We start with a nanobody of 123 residues, sitting with all three of its CDR loops against the helices and connecting loops of its target, an HTH cro/C1-type domain-containing protein from Enterobacterales. Every structure and outcome here is computed rather than measured, so real binding may differ.

Here is the target: MKRSHDTVIINHRLINRQGNTVIGKRLRLARVNVGLTQAELGRQAGIDEESAGARVSQYEKETHAPDFKLVCRFAAVLDVPEAYFYAVDDDLATLILQYHRYKKNNPNSTLLITPQ

And here is the starting binder: DVQLVESGGGLVQPGGSLRLSCAASGFTLSEYAMGWFRQAPGKEREFIGGITPLFGDTYYAVSVKGRFTISRDNSKNTLYLQMNSLRPEDTAVYYCAAGDDGPGRSANKYDYWGQGTLVTVSS

Residues are numbered straight along each chain, with no antibody scheme.

Look first at the binder's CDR2. Thr52 hydrogen-bonds to target Asn33, as do the backbones of Leu54 and Phe55. Pro53 and Leu54 between them cover target Leu29, Ala30, Val32, Asn33 and Leu97. Phe55 leans on target Leu97 and Arg101, and Asp57 forms a salt bridge with that arginine.

In CDR1, the backbone of Glu31 hydrogen-bonds to target Arg28. In CDR3, Asp100 and Asp101 pair with target Arg28 and Arg31 respectively, while Pro103 lies across target Asn33, Val34 and Gly35.

Each design makes one substitution in the best binder so far, which we call the parent.

## Asp101 to Ser

By the model's reckoning, the Asp101 to Ser variant is as good a binder as the parent. This CDR3 aspartate pairs with target Arg31, whereas serine only grazes target Gly35 and Leu36. Binder Leu54 also loses contact with target Ala30. The salt bridge seems dispensable here, perhaps because water competes for the charges. We keep the parent.

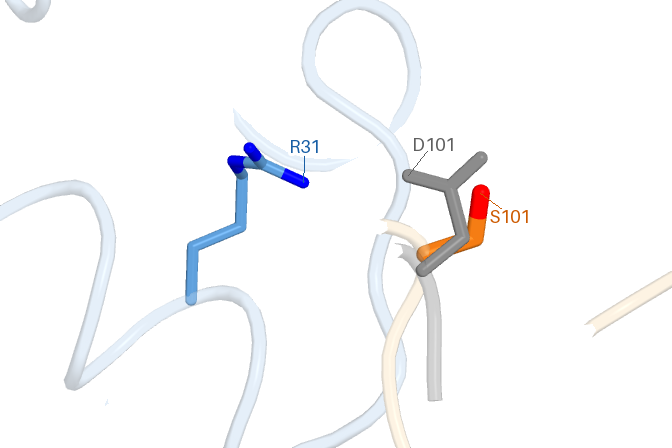
Asp101 to Ser beside target Arg31, with the old side chain in gray, the new one in orange and the target in blue. Only one of the repeated predictions is pictured each time, with dashes for its possible hydrogen bonds; the discussion ignores those that don't recur across predictions.

## Gly99 to Ala

With Gly99 to Ala, also in CDR3, the predicted complex is about as tight as the parent's. Glycine just brushes target Val32, and alanine makes no consistent contact. The extra methyl appears to be tolerated without adding anything, so glycine stays.

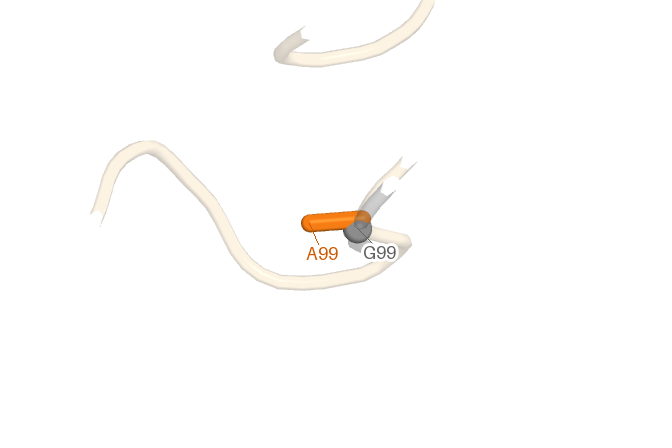
Gly99 to Ala, with no target residue near enough to be drawn.

## Gly102 to Ser

The Gly102 to Ser variant loses predicted affinity. This CDR3 glycine lightly touches target Val32 and Gly35. Serine settles against Gly35, but binder Pro103 comes away from target Asn33. A side chain here may disturb the shape of the loop, and we leave it behind.

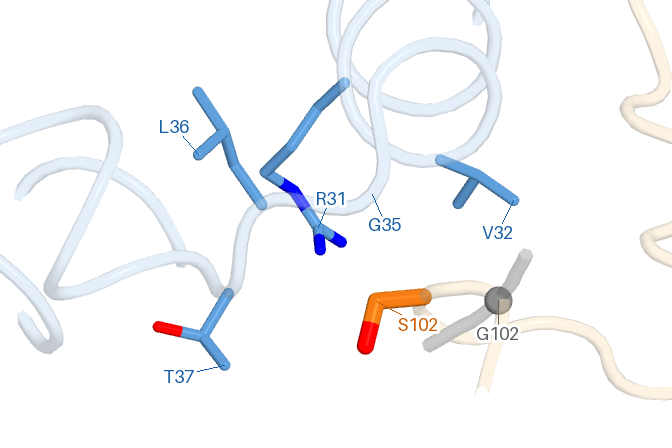
Gly102 to Ser among target Arg31, Val32, Gly35, Leu36 and Thr37.

## Asp101 to Thr

Checked in silico, Asp101 to Thr looks like a wash. Like serine, threonine gives up the salt bridge to target Arg31 and only skims target Gly35 and Leu36. Two neutral replacements now suggest that this parent does not depend on that charge. Neither is carried forward.

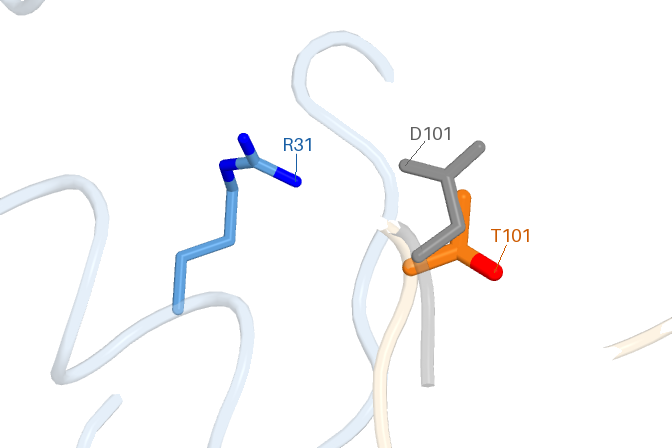
Asp101 to Thr beside target Arg31.

## Thr52 to Leu

Relative to the parent, Thr52 to Leu makes the modelled interaction neither stronger nor weaker. Leucine has no hydroxyl, so this CDR2 position loses its hydrogen bond to target Asn33, and binder Pro103 also leaves that residue. Meanwhile binder Asp100 gains a salt bridge to target Arg31, and binder Gly102 bonds backbone to backbone with target Val32. Gains and losses may cancel, and the parent stands.

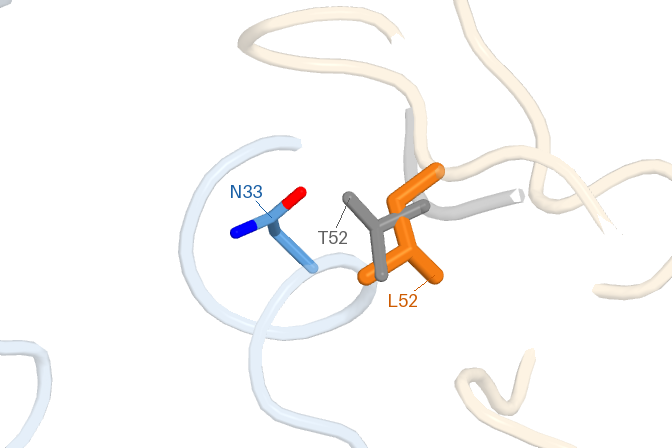
Thr52 to Leu next to target Asn33.

## Ala33 to Tyr

Once Ala33 to Tyr is made, the binder is expected to grip far more loosely than the parent does. This CDR1 alanine sits just within reach of target Val32. With tyrosine, the model cannot place the binder reliably, so we have no new contacts to read. Crowding by the large ring is plausible, and alanine stays.

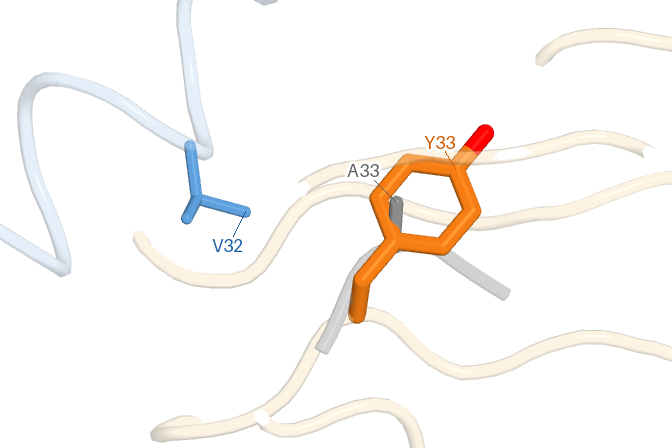
Binder Ala33 to Tyr near target Val32.

## Leu54 to Phe

The model rates the Leu54 to Phe variant a much weaker binder than the parent. In CDR2, leucine nestles among target Leu29, Ala30, Asn33 and Leu97, with its backbone bonded to Asn33. Phenylalanine yields no trustworthy arrangement. Both residues are hydrophobic, so shape is the likely issue: a rigid ring may not fit where a smaller, branched chain does. We keep leucine.

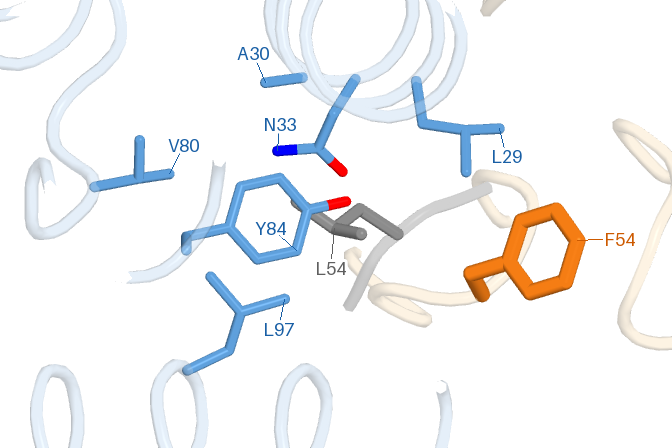
Leu54 to Phe among target Leu29, Ala30, Asn33, Val80, Tyr84 and Leu97.

## Tyr32 to Ser

The complex bearing Tyr32 to Ser is predicted to be no different in strength from the parent's. This CDR1 tyrosine hardly meets target Arg28, and serine holds no lasting contact. In this parent there seems to be little to lose, and tyrosine remains.

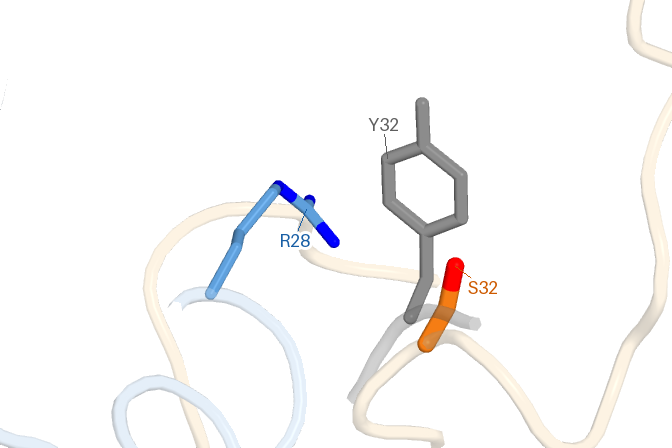
Tyr32 to Ser near target Arg28.

## Phe55 to Gly

The Phe55 to Gly variant loses affinity in the calculation. The parent's CDR2 ring rests on target Leu97 and Arg101 while its backbone bonds to target Asn33. With glycine, the binder's placement becomes uncertain. Removing the ring probably costs buried surface and may loosen the loop, so the parent carries on.

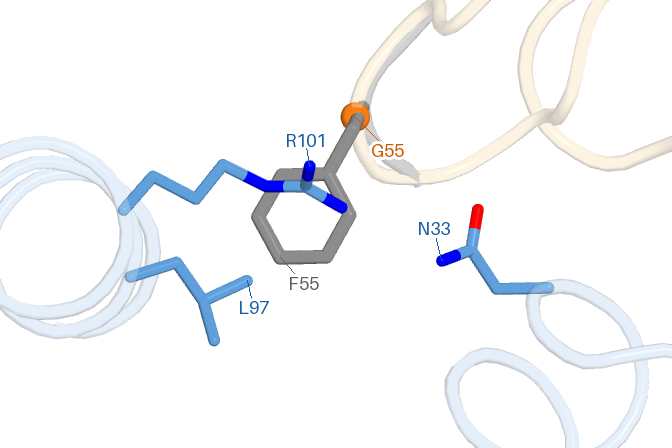
Phe55 to Gly with target Asn33, Leu97 and Arg101.

## Gly102 to Thr

In silico, Gly102 to Thr looks like a major downgrade. Where glycine brushes target Val32 and Gly35, threonine leaves us without a dependable complex to inspect. Taken with serine, this suggests that CDR3 needs glycine's backbone freedom, which a beta-branched residue would especially restrict. Glycine stays.

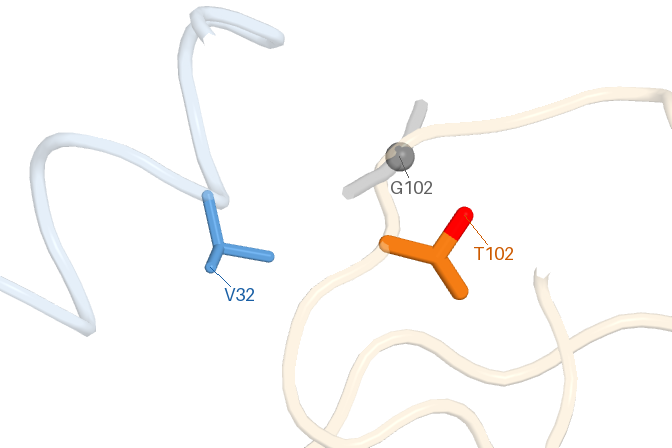
Gly102 to Thr near target Val32.

## Phe55 to Tyr

Compared with the parent, Phe55 to Tyr strengthens the predicted interaction. The ring still lies against target Leu97 and Arg101, but the backbone bond to target Asn33 disappears. So do the contacts of binder Leu54 with target Ala30 and binder Pro103 with target Asn33. A hydroxyl might suit the polar surroundings of an arginine, though the contacts do not explain the gain. This design becomes the parent.

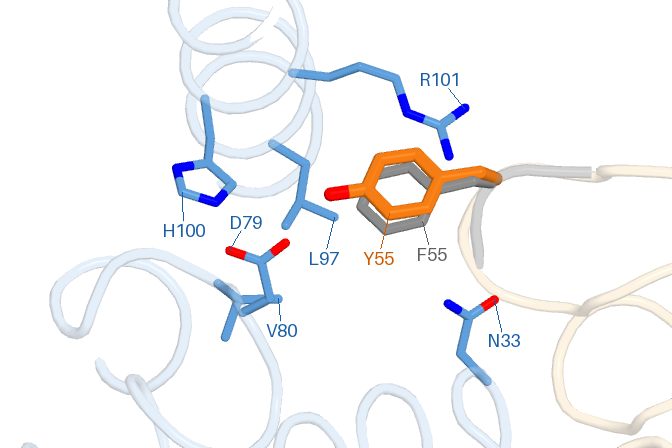
Phe55 to Tyr among target Asn33, Asp79, Val80, Leu97, His100 and Arg101.

## Thr52 to Arg

With Thr52 to Arg in place, the binder is expected to hold the target more tightly than the parent does. In this parent, threonine scarcely reaches target Asn33, whereas the longer arginine hydrogen-bonds to its backbone.

Elsewhere, binder Tyr55 now bonds to the backbone of target Leu97, binder Asp101 rests against target Thr37, and binder Lys109 bonds to the backbone of target Gly35. Arginine offers both reach and hydrogen-bond donors, which may help the whole interface settle. We carry it forward with Tyr55.

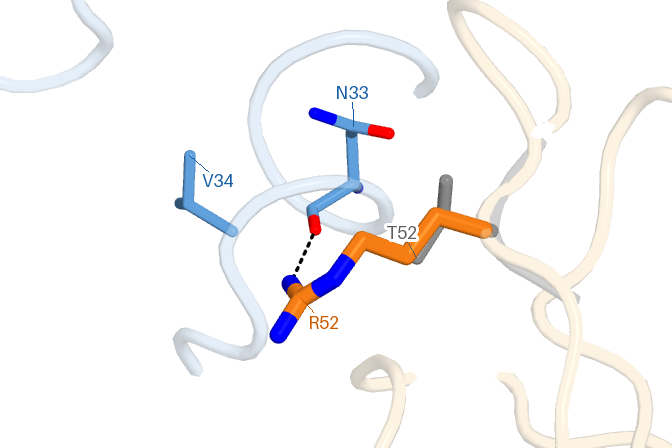
Thr52 to Arg beside target Asn33 and Val34.

## Tyr32 to Leu

By the model's estimate, the Tyr32 to Leu variant is a far weaker binder than the parent. Tyrosine now sits against target Arg28, which leucine only grazes. Binder Asp101 also loses target Arg31 and Thr37, and binder Lys109 loses its bond to target Gly35.

Remember that serine was tolerated here in the starting design. The ring may matter more in this parent, or leucine may be particularly disruptive; we cannot separate the two. We keep tyrosine.

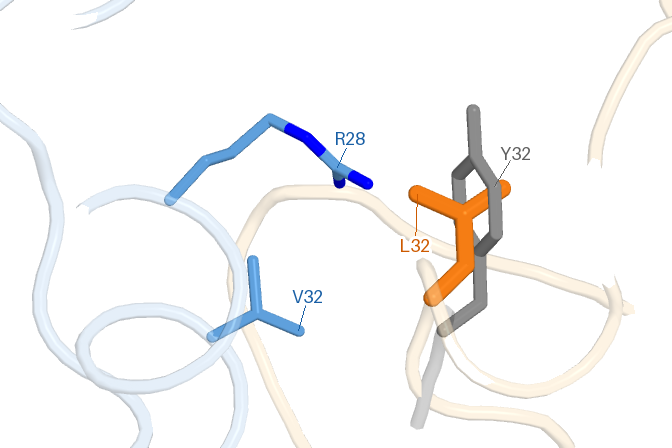
Tyr32 to Leu with target Arg28 and Val32.

## Gly102 to Tyr

The complex carrying Gly102 to Tyr is computed to be looser than the parent's. Tyrosine spreads over target Gly35, Leu36 and Thr37, making more contact than glycine does. But binder Asp101 leaves Thr37, and binder Lys109 loses its bond to Gly35. Since the smaller threonine did more harm, albeit in an earlier parent, loop geometry seems a better explanation than size alone. The parent is unchanged.

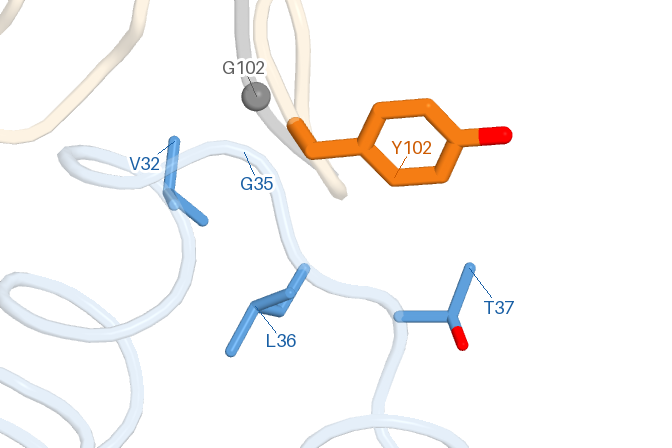
Gly102 to Tyr near target Val32, Gly35, Leu36 and Thr37, with the old binder laid onto the new pose.

## Tyr55 to Phe

The Tyr55 to Phe variant gives up predicted affinity. Phenylalanine keeps contact with target Leu97 and Arg101 and adds target Gln98, but loses the hydrogen bond to the Leu97 backbone. This reversal isolates the hydroxyl and suggests that the bond is useful. Tyrosine comes out ahead with either Thr52 or Arg52 in the binder, and it stays.

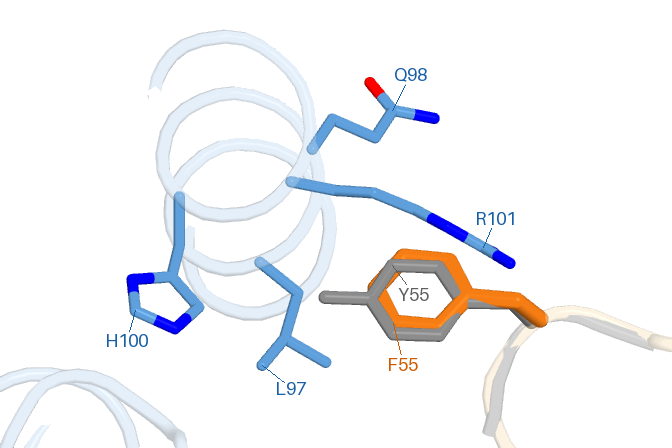
Tyr55 to Phe beside target Leu97, Gln98, His100 and Arg101.

## Leu54 to Phe, in the current parent

Checked computationally alongside Arg52 and Tyr55, Leu54 to Phe looks like a severe downgrade. Leucine sits against target Leu29, Asn33 and Leu97 and keeps its backbone bond to Asn33, while phenylalanine again gives no reliable placement. The same result in two parents points to a snug site, and we retain leucine.

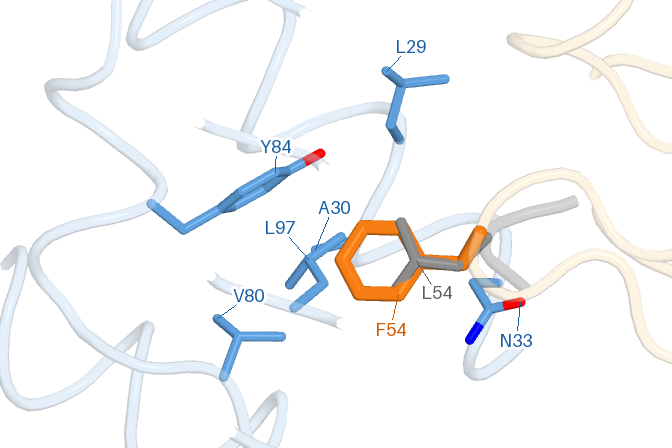
Leu54 to Phe with target Leu29, Ala30, Asn33, Val80, Tyr84 and Leu97.

## Pro103 to Ser

Relative to the parent, Pro103 to Ser makes the modelled interaction stronger. This CDR3 proline lies against target Asn33 and Gly35, whereas serine bonds to Gly35 backbone to backbone. Replacing proline frees the backbone and supplies an amide hydrogen, and either could help.

Nearby, binder Asp100 gains a backbone hydrogen bond to target Arg31, and binder Asp101 bonds to the backbone of target Gln38. Binder Arg52 trades its hydrogen bond for packing against target Asn33, and binder Lys109 lets go of Gly35. We keep the serine.

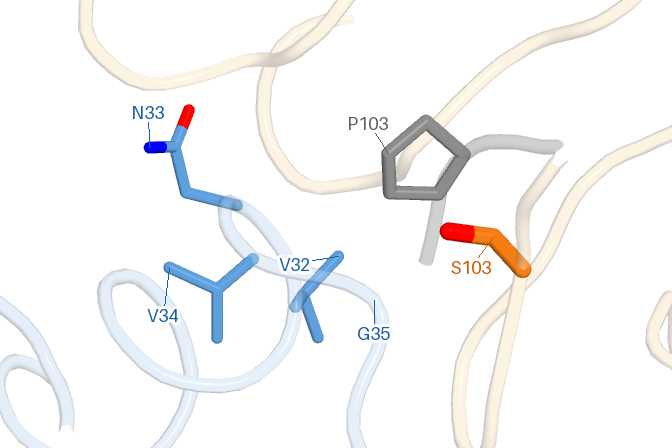
Pro103 to Ser along target Val32, Asn33, Val34 and Gly35.

## What this target wants

The best design combines Thr52 to Arg, Phe55 to Tyr and Pro103 to Ser. It is predicted to bind far better than the start, and its interface is modelled with confidence.

Here is its sequence: DVQLVESGGGLVQPGGSLRLSCAASGFTLSEYAMGWFRQAPGKEREFIGGIRPLYGDTYYAVSVKGRFTISRDNSKNTLYLQMNSLRPEDTAVYYCAAGDDGSGRSANKYDYWGQGTLVTVSS

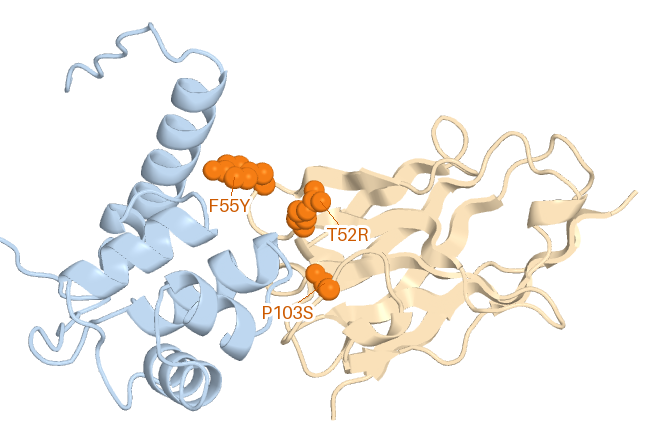
The whole final complex, with the target in pale blue, the binder in pale orange and the side chains that differ from the start as orange spheres.

So what do the predictions favor? In CDR2, they favor a close fit around target Leu29, Asn33 and Leu97: a long, polar arginine at binder position 52, leucine at 54, and a ring with a hydroxyl at 55. In CDR3, they favor glycine at 102 and serine at 103, with the backbone meeting target Gly35.

Binder Asp57, Asp100 and Asp101 pair with target Arg101, Arg28 and Arg31 respectively. Only Asp101 was varied, and it was replaceable in the starting design, so we cannot call those charges essential. Binder Glu31 and Pro53 also make contact but are untested.

The predictions argue against phenylalanine at binder position 54, tyrosine at 33, stripping the ring from 55, leucine at 32 and every side chain tried at 102. What they favor overall is a snug hydrophobic fit flanked by hydrogen bonds to the target's backbone.